Designing an antibody Fv against a bacterial multiubiquitin domain-containing protein

The target, possibly a single domain of this protein, had the sequence: MAKDEYIIAVNATEYTLENETVTYEQVVKLAYPDAEIGGNNTFAVTFEHAKEPKQGTLAEGGSVQVKKRNTEFDVVPANRA

The starting Fv was: VH: QVQLQQSGADLVRPGASVKLSCTASGFTFTSVLIHWVKQRPEQGLEWIGRIFLDSDITKYAPKFQDKATLTADTSSNTAYLQLSSLTSEDTAVYYCGRLAKNGSWGQGTTLTVSS VL: DIVMTQSQKLMSTSVGDRVSITCKASQIVTPDVAWYQQKPGQSPKPLIYLASKRQTGVPDRFTGSGSGTDFTLTINNVQSDDLADYFCLQYLSKPNTFGAGTKLELK

Folding the sequences together gives this model.
């Protein structure tokens, strides 16, 4: 089988992934490697240039089908105390 | 690590346009975002925008929306910054680079706009 | 636009000292802060990203810290090679914005 490669942007950085399905948890961990997800630790995640839907908001527990190139995510901590 | 080589210094007249280049090497086809930054001694560093190297997908700072045009040539791994309707305010050093994680910057291009 | 303020424009120090350079954001930007070093005639050199993570090849005497709106670059055991301008950057919000810089010089 040929190796699939998906290059996405998260905030200011590029990442190479092997699967076109990208979860909320994966994206948050790419942006903030030390994050603990759950409880009061929530993040606002938006995306554009994905498959269907092409753009929108990614909620906790959700996932996005990304393109081989140019899908990008913006990740912002939502519970800034 | 990604190496960024920028075009040489340029001297141009007001009202003209110029196209500055930034060529990437030393990557394995995984690094695609190039940011552009303007530096003037009294004004500091200003983010112009960024572009994916292998596409025309761009974002600009509002201040530069009508001044700058970012393009890329995938075959040569080169990003371009075109500046139009040049004035003395465009005299600066221009950097291309990767910001945040895995950061690297080109050596800069000095642009002088003078009559 | 988010304003990044480096209130100290110039700091004087001695070799071997510990220096702390501060940067204050007009809004919460945690942890999307980077630090750069720039020597005269050279391009900025990346030091820190995500407020506290060192770029590859940066000596461990450079440390970043802070949260919310208040961020610090600390240089331990200052060397003469550390004479430079230091800039913070926020990259949480577009346009990304830089501090005006802090010049570090030897006494």
């Amino acid at each position: 089988m040929a190796k699939d490669e998906y290059i996405i942007a998260v905030n200011a950085t590029e990442y190479t992934l092997e699967n076109e399905t990208v979860t909320y948890e994966q994206v948050v961990k790419l942006a903030y490697p030390d994050a603990e997800i759950g409880g009061n630790n929530t993040f606002a995640v938006t995306f554009e240039h994905a498959k269907e839907p092409k753009q929108g908001t990614l909620a906790e527990g959700g996932s996005v089908q990304v393109k081989k190139r140019n899908t990008e995510f913006d990740v912002v901590p939502a519970n800034r105390a | 690590q990604v190496q960024l080589q920028q075009s040489g210094a340029d001297l141009v007249r007001p009202g003209a346009s110029v196209k500055l280049s930034c060529t990437a090497s030393g990557f394995t086809f995984t690094s695609v975002l190039i940011h552009w930054v303007k530096q003037r001694p009294e004004q500091g560093l200003e983010w112009i925008g960024r572009i994916f190297l292998d596409s025309d997908i761009t974002k600009y700072a509002p201040k530069f929306q009508d001044k700058a045009t970012l393009t890329a040539d995938t075959s040569s791994n080169t990003a371009y910054l075109q500046l139009s309707s040049l004035t003395s305010e465009d005299t600066a050093v221009y950097y291309c680079g990767r910001l945040a994680k895995n950061g690297s910057w080109g050596q800069g291009t000095t642009l002088t706009v003078s009559s | 636009d988010i304003v990044m303020t480096q209130s100290q424009k110039l700091m004087s120090t001695s070799v071997g000292d510990r220096v702390s350079i501060t940067c204050k954001a007009s809004q919460i930007v945690t942890p999307d802060v980077a630090w750069y070093q720039q020597k005269p005639g050279q391009s900025p050199k990346p030091l820190i990203y995500l407020a506290s993570k060192r770029q590859t090849g940066v000596p461990d005497r450079f440390t970043g810290s802070g949260s919310g709106t208040d961020f610090t670059l600390t240089i331990n055991n200052v060397q003469s090679d550390d004479l430079a301008d230091y800039f913070c950057l926020q990259y949480l919000s577009k346009p990304n914005t830089f501090g005006a810089g802090t010049k570090l010089e030897l006494k």

The site comprised strand residues I7–A9, T13–Y15, E72 and D74, helix residue A31, and loop residues N11, A12, Y32, P33, H49 and R69–T71. Every structure and outcome here was computed, and nothing was measured. Numbering runs sequentially along each chain, not by an antibody scheme. Binder residues carry VH or VL, and unprefixed residues are the target's. Each round was compared with the incumbent, the best design so far.

Round 1 made VH F52→W in CDR-H2 of the starting design, which had no reliable pose to show contacts. With this substitution, the binder was predicted to bind more strongly, and it became the incumbent. The tryptophan lay against I7, I8, A9, E14 and N70 and hydrogen-bonded to E72. Its broader ring and its NH donor, which phenylalanine lacks, probably anchored the complex.

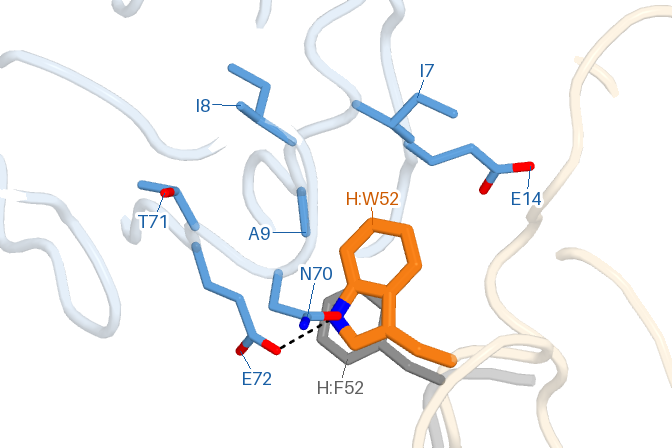
VH F52→W near I7, A9, N70 and E72, with the old side chain gray, the new one orange and target residues blue. Only one of the repeated predictions is pictured each time, with dashes for its possible hydrogen bonds; the description keeps to bonds found in a majority of the models.

Round 2 combined VH S55→N, VH R98→L and VL Y91→K. The serine had hydrogen-bonded to N70, the arginine had formed a salt bridge with E14, and the tyrosine had rested on A12. The effect on predicted affinity was a sharp fall. No dependable pose remained. Losing the charge pair may have mattered, but no substitution could be singled out.

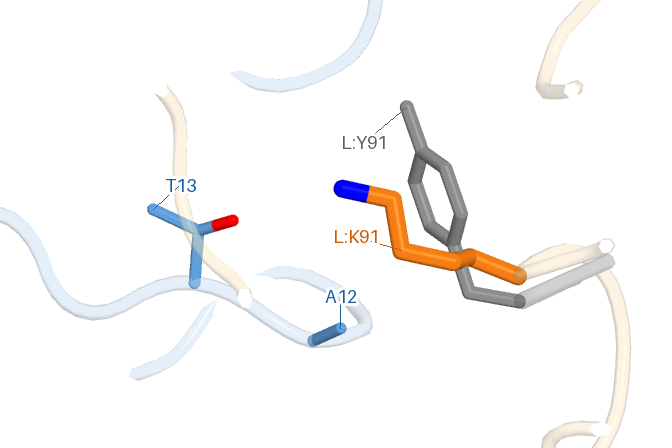
VL Y91→K beside A12 and T13, with the variant laid onto the earlier pose.

Round 3 tried VL D32→N in CDR-L1, where the aspartate had packed against and hydrogen-bonded to target Y32. Binding held about steady, per the model, and the incumbent stayed. The asparagine only grazed N11 and Y32, while VH D54 gained a hydrogen bond to N70 and VH V32 left E14. The negative charge seemed dispensable.

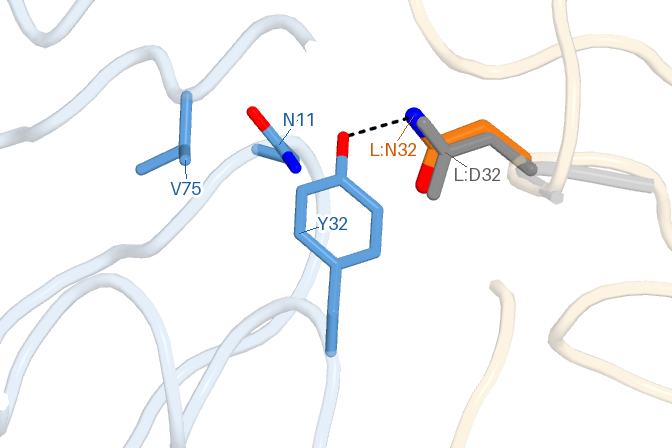
VL D32→N near N11 and Y32.

Round 4 made VH F29→S, VH W52→I, VH S55→Y and VL L92→F. VH F29 had no consistent contact, VH W52 and VH S55 both reached N70, and VL L92 touched V76 and R80. The modeled complex suggested much looser binding, and the pose became uncertain. Isoleucine lacks the tryptophan's breadth and its donor, a plausible cause among several.

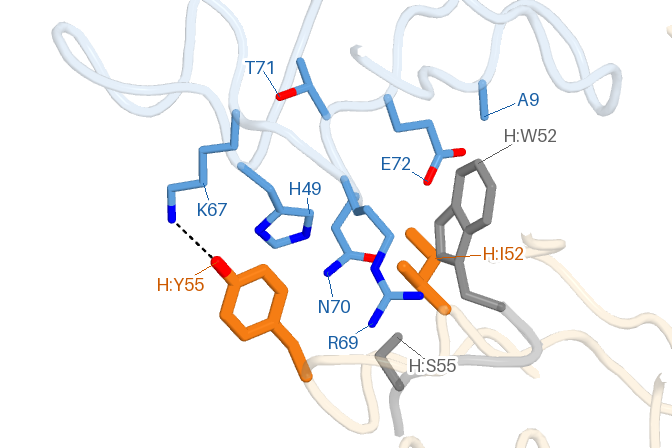
VH W52→I and VH S55→Y near A9, N70 and E72.

Round 5 joined VH V32→L, VH W52→F, VL T30→V and VL D32→N. The valine had packed on E14, the tryptophan had covered I7–A9, the threonine had brushed P77, and the aspartate had bonded to Y32. So edited, the binder was expected to bind less strongly. The asparagine kept that bond, but the leucine hardly reached E14 and the new valine had no stable partner. Phenylalanine covered only A9 and N70 and lost the E72 bond, consistent with round 1.

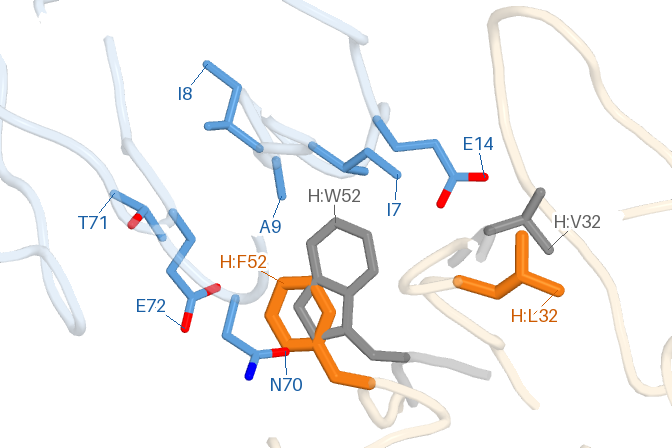
VH W52→F and VH V32→L near I7, A9, E14 and E72.

Round 6 repeated VH V32→L, VH W52→F and VL T30→V, adding VL K53→R in CDR-L2, where the lysine had touched P33 and paired with D34. These substitutions lowered predicted affinity. Arginine preserved both contacts, while phenylalanine touched A9, N70 and E72 without a hydrogen bond. The three substitutions shared with round 5 were the likelier cause.

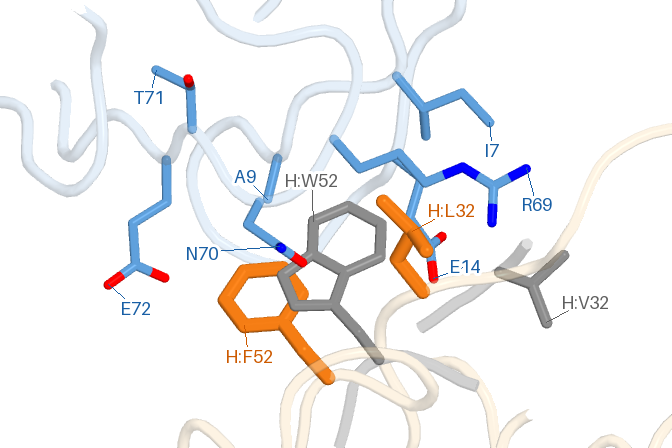
VH W52→F and VH V32→L near A9, E14, N70 and E72.

Round 7 tested VL Y91→H in CDR-L3, replacing the ring that rested on A12. Modeled binding stayed about level, and the incumbent was kept. The smaller histidine scarcely reached A12, suggesting that this packing contributed little.

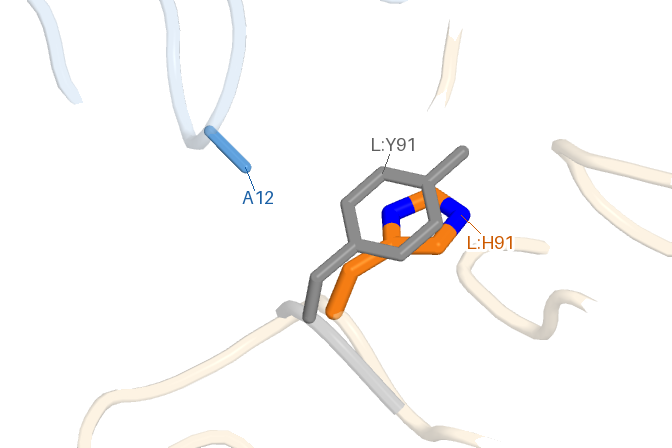
VL Y91→H beside A12.

Round 8 combined VH W52→L, VL D32→N and VL K53→R, at positions contacting I7–A9, Y32 and D34, respectively. The model suggested looser binding and gave no trustworthy pose. Since the asparagine had been tolerated alone and the arginine had kept its contacts in round 6, suspicion fell on losing the tryptophan.

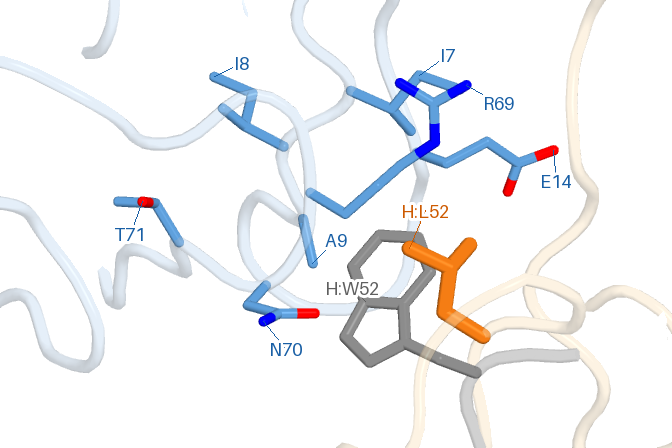
VH W52→L near I7, A9, E14 and N70.

Round 9 made VH F29→S, VH V32→N, VH W52→L and VL T30→Y. VH V32 and VH W52 had both packed on E14, while the other two had little or no contact. This binder was predicted to bind less strongly. The asparagine touched R69 and hydrogen-bonded to E14 and N70, the serine skimmed R69, and the tyrosine found no lasting partner. Leucine retained only N70, and the new polar contacts apparently could not compensate.

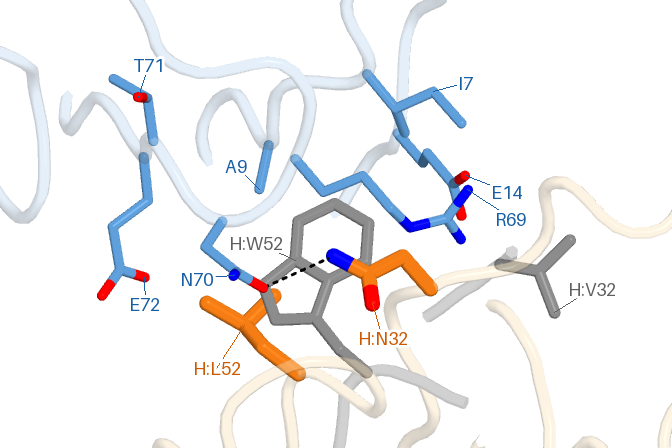
VH W52→L and VH V32→N near E14, R69 and N70.

Round 10 tried VL N96→Q at a CDR-L3 position with no regular target contact. Predicted affinity was essentially unchanged, so the incumbent remained. The longer amide just reached A12 and VH D54 gained a bond to N70, apparently to little effect.

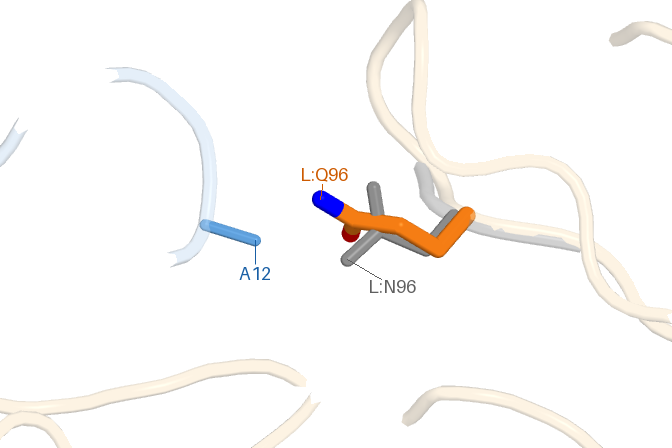
VL N96→Q beside A12.

Round 11 brought together VL D32→N, VL K94→R and VL N96→Q. The aspartate had bonded to Y32, the lysine had paired with D74, and the asparagine had been free. Binding rose greatly, per the model, and all three were carried forward. The Y32 and D74 contacts persisted, and the glutamine grazed A12. VH D54 gained a bond to N70, VH K101 reached Y15 and VH N102 bonded to T13, while VH V32 and VH S55 lost contacts. Arginine's broad charged group may have suited D74, but it was never tested alone, so the gain belonged to the combination.

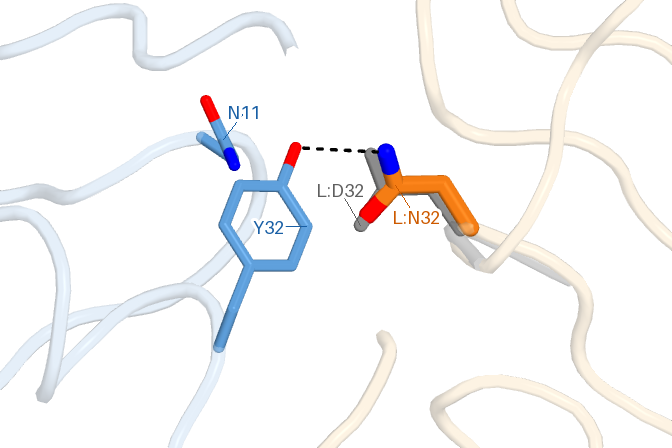
VL D32→N near N11 and Y32.

Round 12 made VH W52→F, VH R98→G, VH N102→Q and VL I28→T. The tryptophan had bonded to E72, the arginine had paired with E14, the asparagine had bonded to T13 and E14, and the isoleucine had no steady partner. The modeling pointed to far looser binding, without a credible pose. Disturbing three contacts with acidic residues at once probably cost too much.

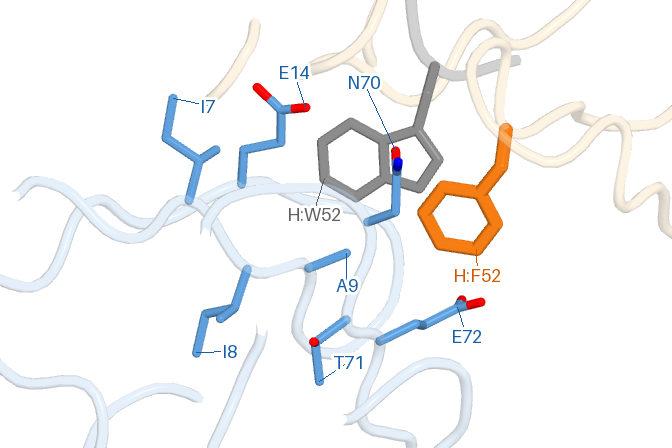
VH W52→F near I7, A9, N70 and E72.

Round 13 tested VL L92→F alone, where the leucine had packed on V76. The edited binder was expected to bind less strongly. Phenylalanine touched both V76 and P77, but VH K101 lost Y15 and VH N102 lost its bonds to T13 and the E14 backbone. In this setting, the added bulk may have nudged CDR-H3 off the strand.

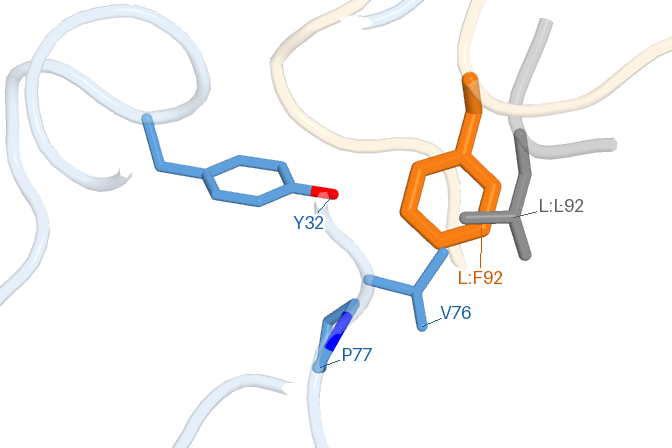
VL L92→F near Y32, V76 and P77.

Round 14 combined VH R50→K, VH L99→T and VL N32→F, whose original residues had paired with E72, packed on A12 and bonded to Y32, respectively. Together they cut predicted affinity sharply. Lysine kept the salt bridge, threonine only brushed A12 and T13, and phenylalanine moved to N11 and A31. Among other rearrangements, VH H35 lost its bond to the A12 backbone. Poorer packing and lost hydrogen bonds may have shared the blame.

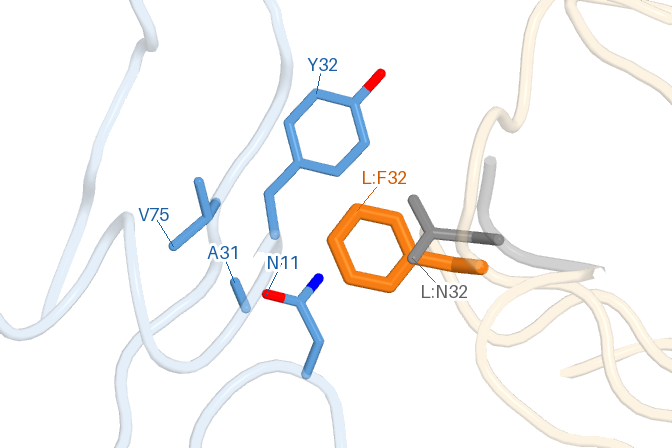
VL N32→F near N11, A31 and Y32.

Round 15 tried VH S31→A in CDR-H1, where the serine had leaned on I7. Computed binding held roughly steady, and the serine was retained. Alanine touched I7 and R69, so the hydroxyl seemed unnecessary in this pose.

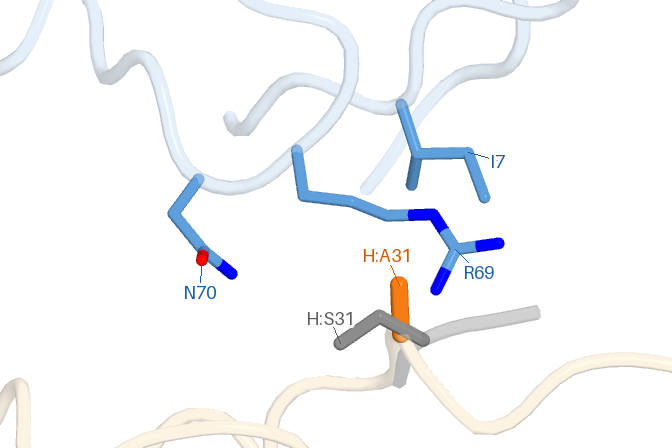
VH S31→A near I7 and R69.

Round 16 made VH V32→P, VL P31→K, VL Y91→H and VL L92→F. The valine had grazed E14, while the proline, tyrosine and leucine had packed on Y32, A12 and V76, respectively. The modeled complex suggested tighter binding, and all four were kept. The pose shifted, with VH P32 settling on R69, VL H91 hydrogen-bonding to T13, VL F92 meeting Y32 and VL K31 lacking a stable contact. VH W52 traded A9 and E14 for R69. Alone, the histidine had been neutral and the phenylalanine unfavorable, so the shift may have given both better partners.

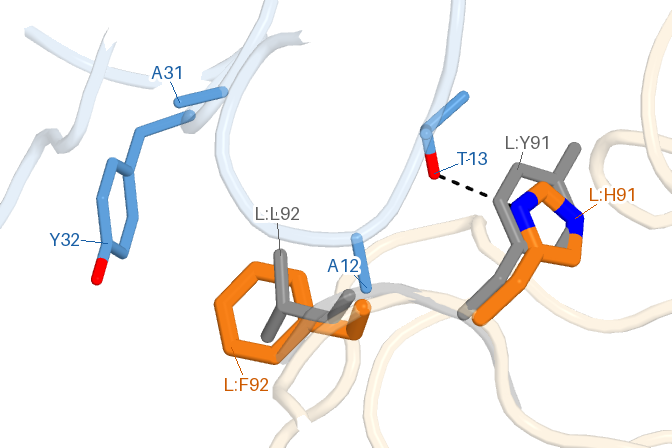
VL L92→F and VL Y91→H near T13 and Y32, with the old binder laid onto the new pose.

That design was the best overall, with a confidently modeled interface and far stronger predicted binding than the start. Its sequence was: VH: QVQLQQSGADLVRPGASVKLSCTASGFTFTSPLIHWVKQRPEQGLEWIGRIWLDSDITKYAPKFQDKATLTADTSSNTAYLQLSSLTSEDTAVYYCGRLAKNGSWGQGTTLTVSS VL: DIVMTQSQKLMSTSVGDRVSITCKASQIVTKNVAWYQQKPGQSPKPLIYLASKRQTGVPDRFTGSGSGTDFTLTINNVQSDDLADYFCLQHFSRPQTFGAGTKLELK

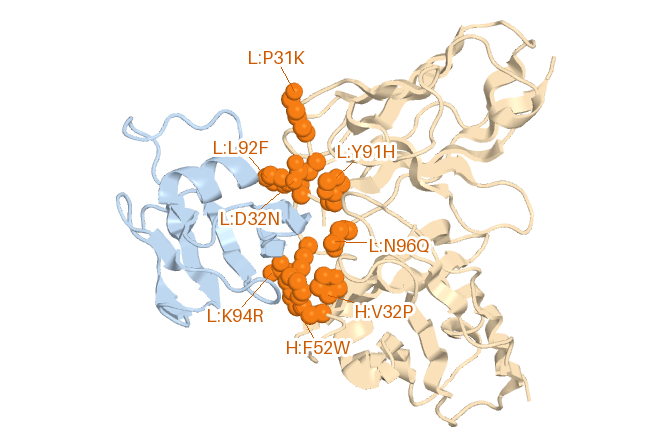
The whole final complex, with the target pale blue, the binder pale orange and side chains differing from the start as orange spheres.

The predictions favored, most clearly, tryptophan at VH 52, covering I7, I8, R69 and N70 and hydrogen-bonding to E72. Around it, they favored positive charges facing the acids, VH R50 at E72 and VL R94 at D74, with VH S55 bonding to N70 and VH P32 against R69. The N11–T13 stretch suited polar side chains, with VL N32 and VL H91 bonding to T13, and VL R94 and VL Q96 to the backbone. Target Y32 accepted an aromatic at VL 92, but only in the shifted pose.

The predictions argued against smaller side chains at VH 52 and against introducing VL F92 alone. Less directly, since these came only in combinations, they disfavored removing the charge of VH R98 or placing a bulky hydrophobe at VL 32.